User: The target is a putative Se/S carrier protein-like domain-containing protein from Actinomycetota: MLGEAGGPTLGVIVFHTTSAAIKADKVLRQTSFATKLVPTPRHLSSDCGLAIRFNWIDKDGVAATLAAQSVEISAIHPLAPKR

The starting binder is a nanobody: EVQLQASGGGLVQAGGSLRLSCAASRSSSSFFEQGWYRQAPGKQRELVASIFFIGYTYYPDSVKGRFAISRDNAENTVYLQMNSLKPEDTAVYYCNTEDFFGNDFWGQGTQVTVSS

Here is the predicted structure of the unmutated complex.
């Protein structure tokens, strides 16, 4: 049994609005989490949206931080390695 | 392929100002994010300013209120206005751009030296 090969190292947060995404970016940049505002991944929505990419190991901390600041998110998705 | 040409570095006294320019070989409408990074000897490269295609700008606390990023889409050029410069701002400054597909492009560095 091979176990954990191919597990996610990155995740992405998608939002309902650009203002929510920007608020999230400002909030998360005040933390030590490595996060980045990126175009929403193509497989999750149109190429024109805003999303936040983060290290998967930080998922619970990132989610808790946004909830504490009342930032509304649409979803959190893992980003699998391309292969 | 995107080519970025950074310029405007130099020697300036503490408290002074300097403006960096970054000209792109491709239209600014193709970029998701444009920004400036700096690297001092022995330190990691760090972000100092970003501007996103929607006009949102971001600055770390170390430069907030002193640095301003702006963009001239007609000339495909991004500027970094640096005011109230400190010796701690001494570094090689790099411009960077990211397209909508996650590809990063980097310019050559321009030296900024702030004397006390």
């Amino acid at each position: 049994m091979l176990g954990e090969a191919g597990g996610p190292t990155l995740g992405v947060i998608v939002f309902h609005t650009t203002s929510a995404a920007i608020k999230a970016d400002k909030v998360l940049r005040q933390t030590s989490f490595a996060t980045k505002l990126v175009p929403t991944p193509r497989h999750l929505s149109s190429d024109c949206g805003l999303a936040i990419r983060f290290n998967w190991i930080d998922k619970d901390g990132v989610a808790a931080t946004l909830a504490a600041q009342s930032v509304e998110i649409s979803a959190i998705h893992p980003l699998a390695p391309k292969r | 392929e995107v080519q970025l040409q950074a310029s405007g570095g130099g020697l300036v006294q503490a408290g002074g100002s300097l403006r960096l320019s970054c000209a792109a070989s491709r239209s600014s409408s193709s970029f998701f994010e444009q920004g400036w990074y700096r690297q001092a000897p022995g330190k990691q490269r760090e972000l100092v300013a970003s501007i996103f295609f929607i006009g949102y700008t971001y600055y770390p606390d170390s430069v907030k209120g002193r640095f301003a990023i702006s963009r001239d889409n007609a000339e495909n050029t991004v500027y970094l206005q640096m005011n109230s410069l400190k010796p701690e701002d001494t570094a090689v400054y790099y411009c960077n751009t990211e397209d909508f597909f996650g590809n990063d492009f980097w310019g050559q560095g321009t030296q900024v030296t702030v004397s006390s």

Where do they meet?

Model: The site spans a helical face of the target, including I22, D25, K26 and R29, and strands carrying K36, L37, V38, P39 and L50. The nanobody, numbered sequentially along its chain, meets it with F32 and E33 in CDR1, F52, F53, Y56 and Y58 in CDR2, and E98 and F100 in CDR3. All structures and binding outcomes here come from computation, not measurement. Each design is made from the best design so far and compared with it.

User: Binder I54 grazes target I22 and L50, and binder F100 rests on P39. What's the verdict on I54T with F100Y?

Model: Unfavourable, with much weaker predicted binding. No reliable pose emerges. Both mutations bring a hydroxyl to nonpolar contacts, which may be costly, but their effects can't be separated.

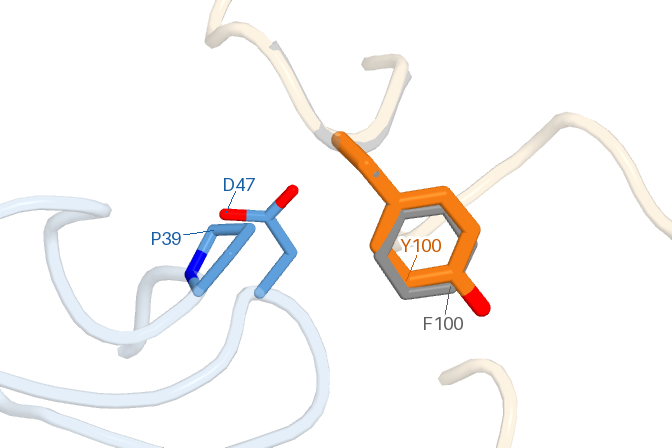
F100Y overlaid on the earlier pose near target P39 and D47, with the old side chain gray, the new one orange and target residues blue. Dashes in these pictures mark polar contacts in a single prediction; the description keeps to bonds found in a majority of the models.

User: Binder Y56 lies against target I22, D25, K26 and L37 and hydrogen-bonds to D25. Should I expect Y56A, with I54F at the light I22 and L50 contact, to boost binding?

Model: No, expect a steep decline. The binder's placement becomes uncertain. Alanine removes both ring and hydroxyl, and a larger residue at 54 apparently can't compensate, or may add crowding of its own.

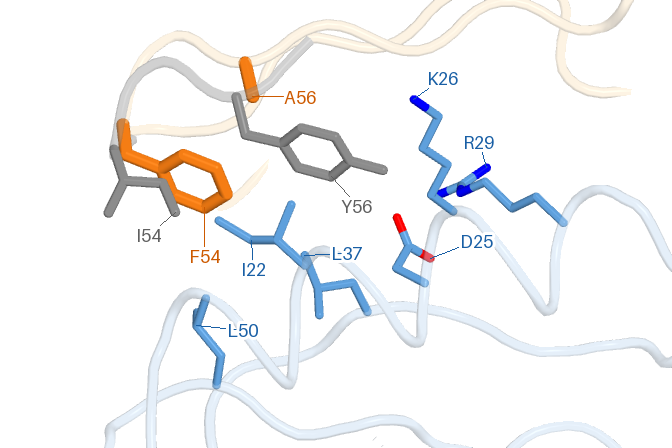
Y56A and I54F with target I22, D25, K26, R29, L37 and L50.

User: Binder F52 sits against target L37. Summarise the binding consequence of F52Y.

Model: Enhanced binding is predicted. Y52 keeps the L37 contact and gains a hydrogen bond to target R29. The ring probably does the same job as before, while the hydroxyl finds a polar partner within reach. F52Y is carried forward in the best design so far.

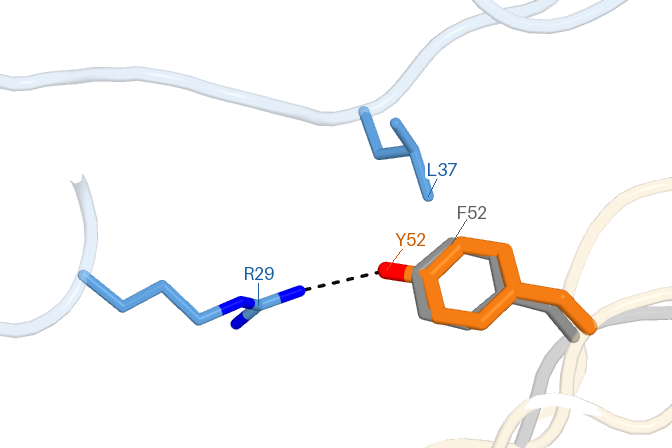
F52Y with target R29 and L37.

User: Binder F32 nestles against target L37, V38, P39 and L50, and F100 also covers P39. What's the verdict on F32L with F100V?

Model: Strongly unfavourable in the prediction, with no dependable pose. Both replacements stay hydrophobic, but they are smaller and lack flat rings, so together they may leave this nonpolar patch poorly covered.

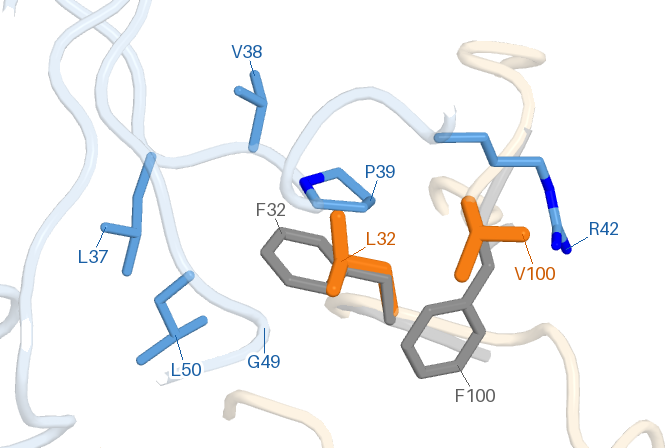
F32L and F100V overlaid on the earlier pose near target L37, V38, P39, R42, G49 and L50.

User: Binder Y58 leans on target R29. Should I expect Y58A to boost binding?

Model: No, a large drop is likely. A58 only brushes R29, and binder F100 loses its contact with P39. An aromatic ring offers arginine a broad face to lie against, and the change in another loop suggests this tyrosine also helps set the binder's orientation.

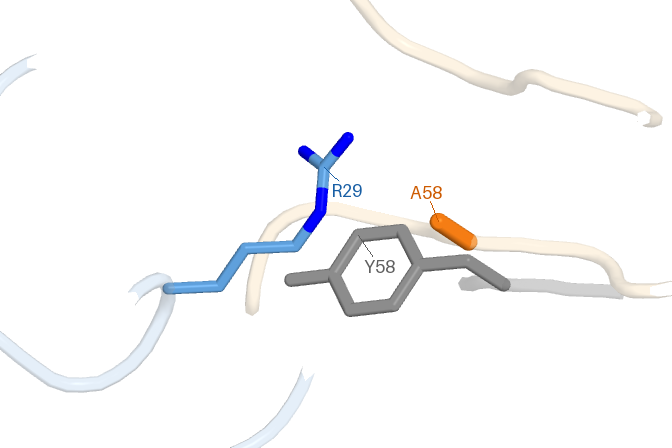
Y58A with target R29.

User: Binder Y56 spans target I22, D25, K26 and L37, and Y58 meets R29. Summarise the binding consequence of Y56N with Y58D.

Model: Greatly reduced binding is predicted, and the model can't settle on a pose. Aspartate could in principle pair with R29, but two short polar side chains probably can't replace the surface that the rings supply.

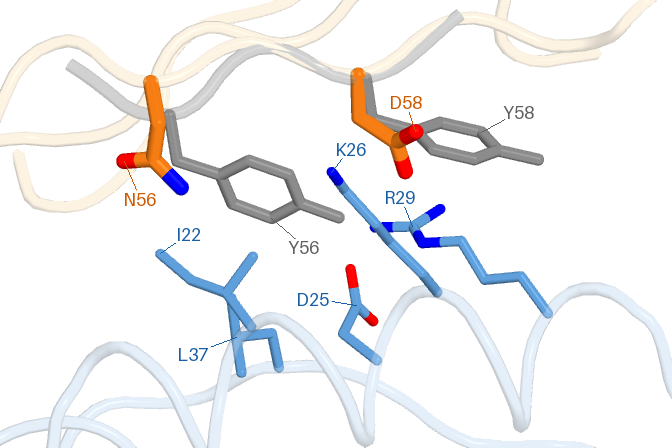
Y56N and Y58D overlaid on the earlier pose near target I22, D25, K26, R29 and L37.

User: Binder F101 just reaches target R42, while Y56 lies on the helix and L37. What's the verdict on Y56L with F101I?

Model: Unfavourable, with far weaker computed binding. I101 makes fuller contact with R42, but L56 only skims I22 and L37, and binder F100 comes away from P39. Leucine's lack of reach and of a hydroxyl for D25 is a plausible cause, though F101I may contribute.

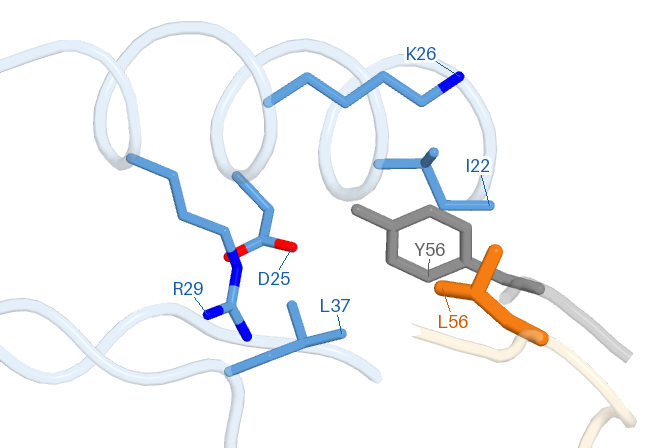
Y56L with target I22, D25, K26, R29 and L37.

User: Should I expect F32E, where the binder's ring meets target L37, V38, P39 and L50, to boost binding?

Model: No, expect a sharp decline, with no trustworthy pose. Glutamate would put a charge among nonpolar side chains, where it probably sheds water without gaining a partner.

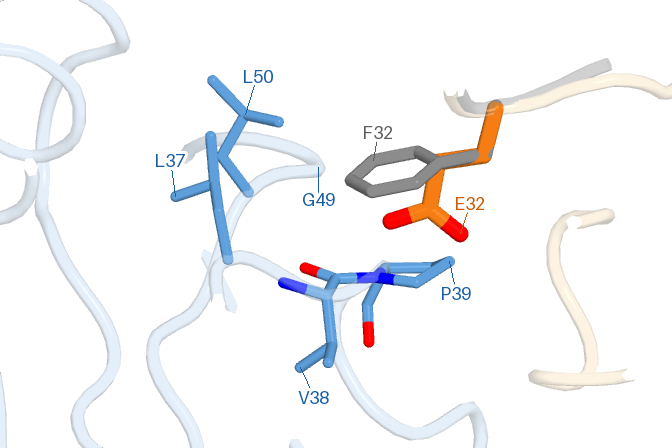
F32E overlaid on the earlier pose near target L37, V38, P39, G49 and L50.

User: Binder Y58 rests on target R29, and F101 grazes R42. Summarise the binding consequence of Y58W with F101W.

Model: Much reduced binding is predicted. Each tryptophan lies against its arginine, yet binder Y56 no longer sits snugly against D25. The bulkier W58 may disturb its neighbour, but the contacts don't fully explain so large a fall.

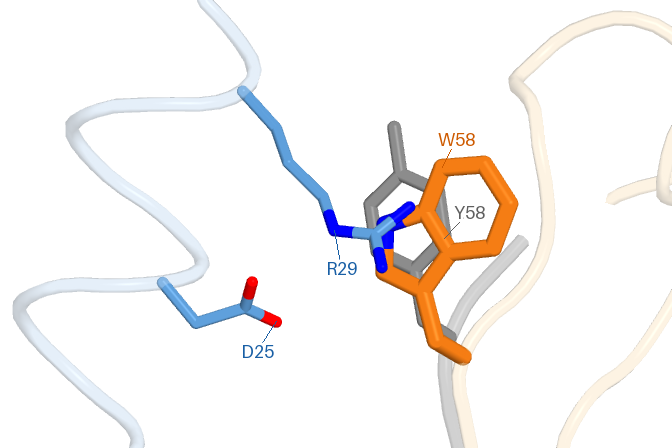
Y58W with target D25 and R29.

User: What's the verdict on F32L alone, at the binder's contact with target L37, V38, P39 and L50?

Model: Unfavourable, with much weaker predicted binding and an unresolved pose. This mutation is damaging even with F100 intact. Hydrophobicity alone seems insufficient here, perhaps because a branched chain can't cover the patch as a flat ring does.

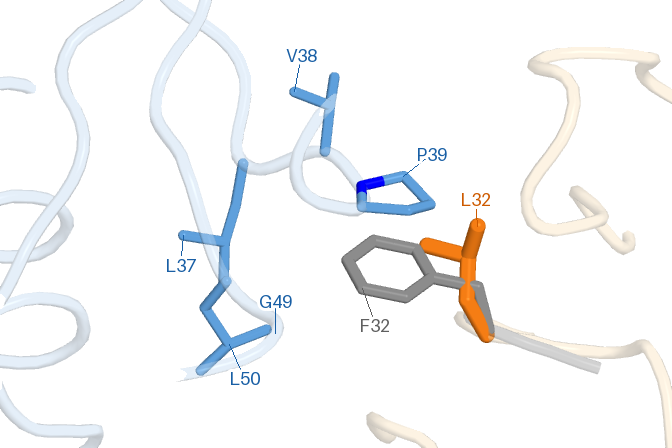
F32L overlaid on the earlier pose near target L37, V38, P39, G49 and L50.

User: Should I expect F32Y, against that same patch from target L37 to L50, to boost binding?

Model: No, a steep decline is likely, and no convincing pose appears. The ring is retained, so the added hydroxyl presumably clashes or is buried without a partner. At binder position 52, the same mutation has R29 to bond with.

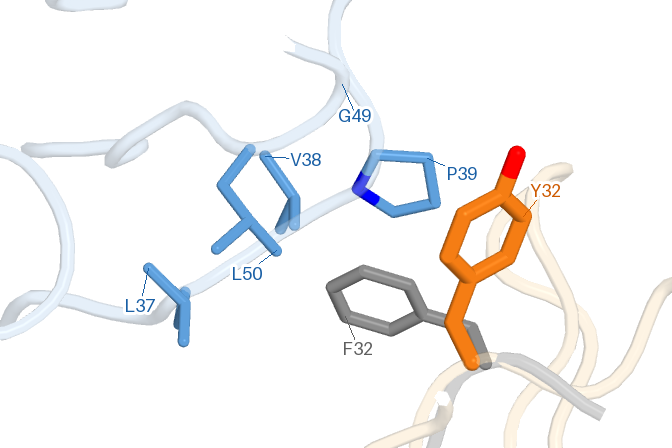
F32Y overlaid on the earlier pose near target L37, V38, P39, G49 and L50.

User: Binder Y58 contacts target R29, and F100 contacts P39. Summarise the binding consequence of Y58R with F100L.

Model: Sharply reduced binding is predicted, in a shifted pose. R58 ends up near the like charge of target K36. L100 meets V38, P41 and L79, with a backbone hydrogen bond to R53. Binder F32 trades L37 and L50 for K36 and R53, F53 gains V38, and Y52 loses its bond to R29. Repulsion from this positively charged surface may contribute, and the new contacts seem a poor exchange for the old.

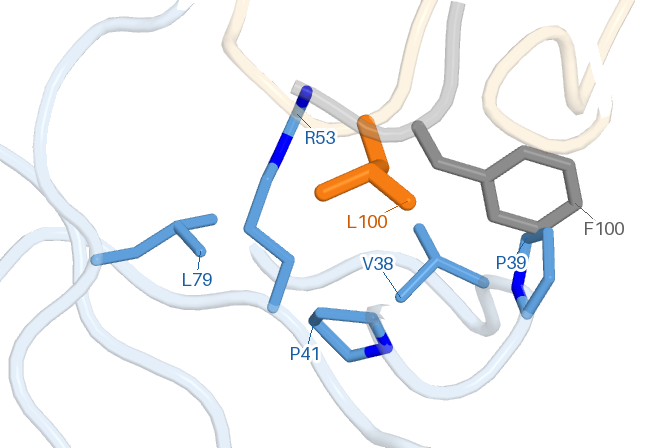
F100L with target V38, P39, P41, R53 and L79, the old binder overlaid on the new pose.

User: What's the verdict on F32M, where the binder covers target L37, V38, P39 and L50?

Model: Very unfavourable in the model, which finds no reliable placement. Methionine is nonpolar and adaptable, but fails like leucine, tyrosine and glutamate. The patch appears to need phenylalanine's particular size and shape.

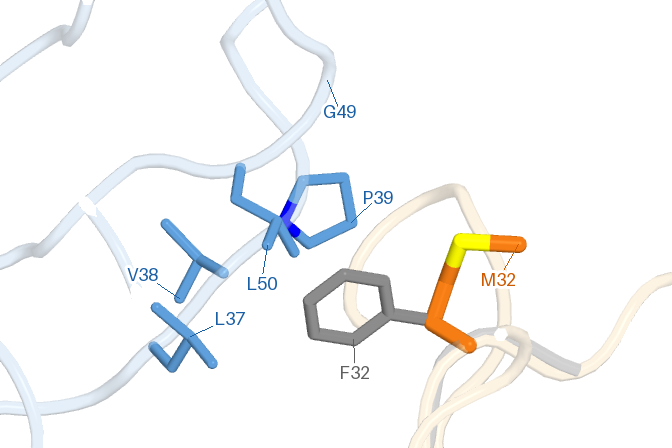
F32M overlaid on the earlier pose near target L37, V38, P39, G49 and L50.

User: Binder F32 covers the target's nonpolar patch, and Y56 hydrogen-bonds to D25. Should I expect F32L with Y56D to boost binding?

Model: No, expect a large decline, again with an uncertain pose. F32L does that by itself, so this says little about Y56D, although an aspartate near target D25 could add repulsion.

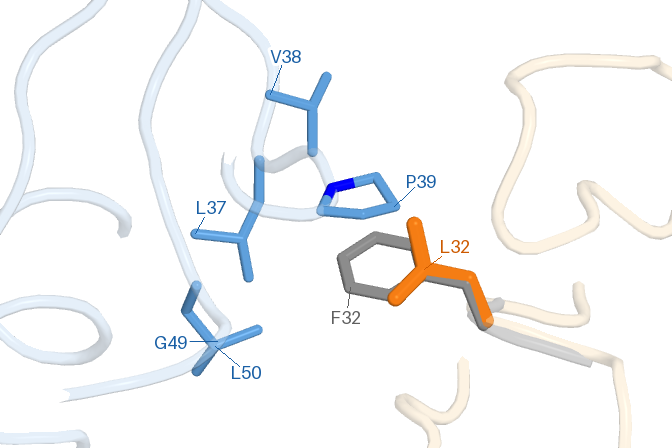
F32L overlaid on the earlier pose near target L37, V38, P39, G49 and L50.

User: Binder Y56 touches target I22, D25, K26 and L37, and F100 touches P39. Summarise the binding consequence of Y56S with F100Y.

Model: Greatly reduced binding is predicted, without a dependable pose. Serine keeps a hydroxyl but is probably too short to stand in for tyrosine. F100Y appears in two much poorer designs, but never alone, so its share is unclear.

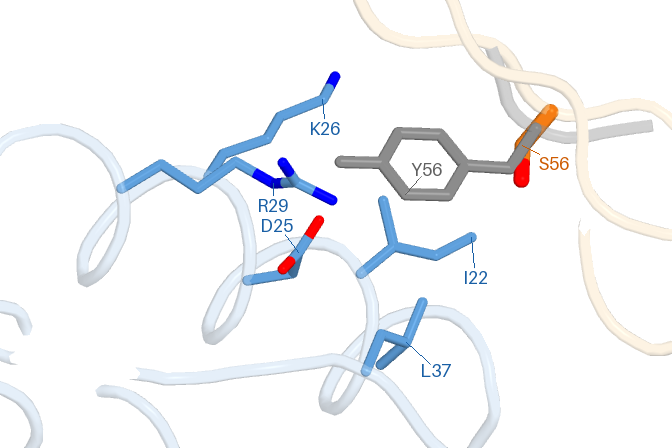
Y56S overlaid on the earlier pose near target I22, D25, K26, R29 and L37.

User: Binder F101 brushes target R42, and D104 has no lasting target contact. What's the verdict on F101D with D104Q?

Model: Favourable: predicted binding improves. D101 forms a salt bridge with R42, and Q104 lightly touches K36. The charge pair is a plausible reason, since isoleucine and tryptophan at 101 contact R42 only in poorer designs. However, each of those designs carries a second mutation, as this one does, so the credit is uncertain. Both mutations join F52Y in the best design so far.

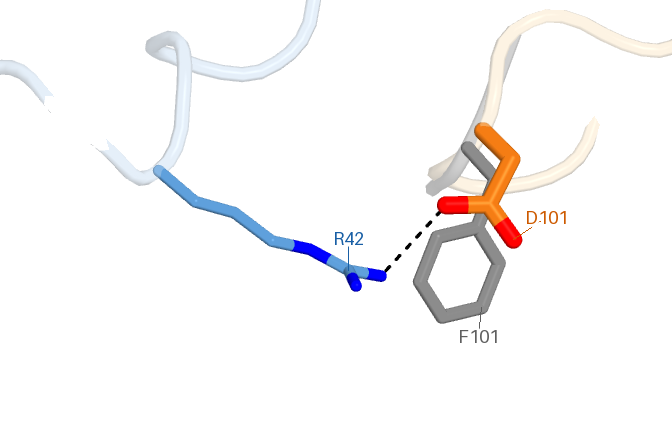
F101D with target R42.

User: Binder I54 now sits against target I22 and L50, and G102 makes no consistent contact. Should I expect I54V with G102E to boost binding?

Model: Yes, a boost is likely. V54 contacts target T18 instead. E102 forms salt bridges with K36 and R53 and lies along V38 and P39, while binder E33 loses its salt bridge to K36. Glutamate seems well suited, with a carbon stem for the nonpolar surface and a charged tip for the basic residues, though neither mutation is tested alone. Both are kept.

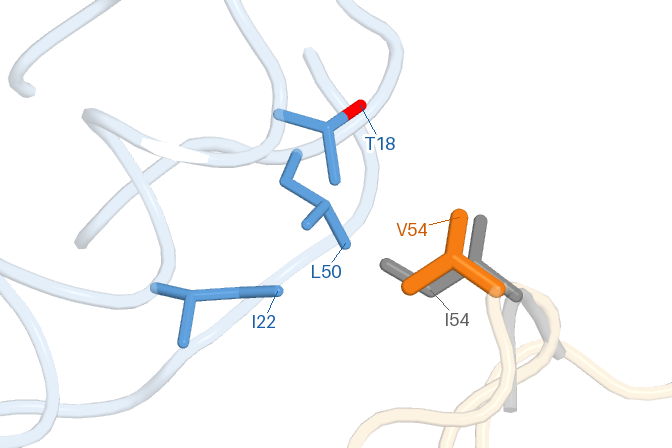
I54V with target T18, I22 and L50.

User: Which design is best overall?

Model: The one carrying F52Y, I54V, F101D, G102E and D104Q. It is predicted to bind far better than the starting nanobody, and its modelled interface is confident.

Its sequence is: EVQLQASGGGLVQAGGSLRLSCAASRSSSSFFEQGWYRQAPGKQRELVASIYFVGYTYYPDSVKGRFAISRDNAENTVYLQMNSLKPEDTAVYYCNTEDFDENQFWGQGTQVTVSS

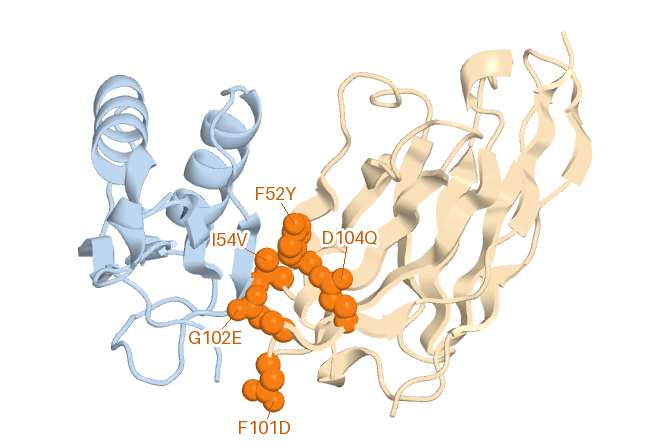
The whole final complex, with the target pale blue, the binder pale orange and side chains that differ from the start as orange spheres.

User: What does this target want from a binder?

Model: The predictions favour an aromatic core with acidic partners alongside it. Binder position 32 needs phenylalanine against target L37, V38, P39 and L50, supported by F53 on L50 and F100 on P39. Tyrosines suit the helical side: Y52 bonds to R29 while touching L37, Y56 spans the helix and bonds to D25, and Y58 lies against R29. The case for Y56 and F100 rests on paired mutations, so it is less direct than for positions 32, 52 and 58.

In CDR3, the predictions favour negative charges facing the target's basic residues: E98 with K36, D101 with R42, and E102 with K36 and R53. Valine is accommodated at 54, beside T18.

They argue against shrinking the core rings, adding a hydroxyl or a charge at 32, and, more tentatively, putting extra bulk or a positive charge at 58.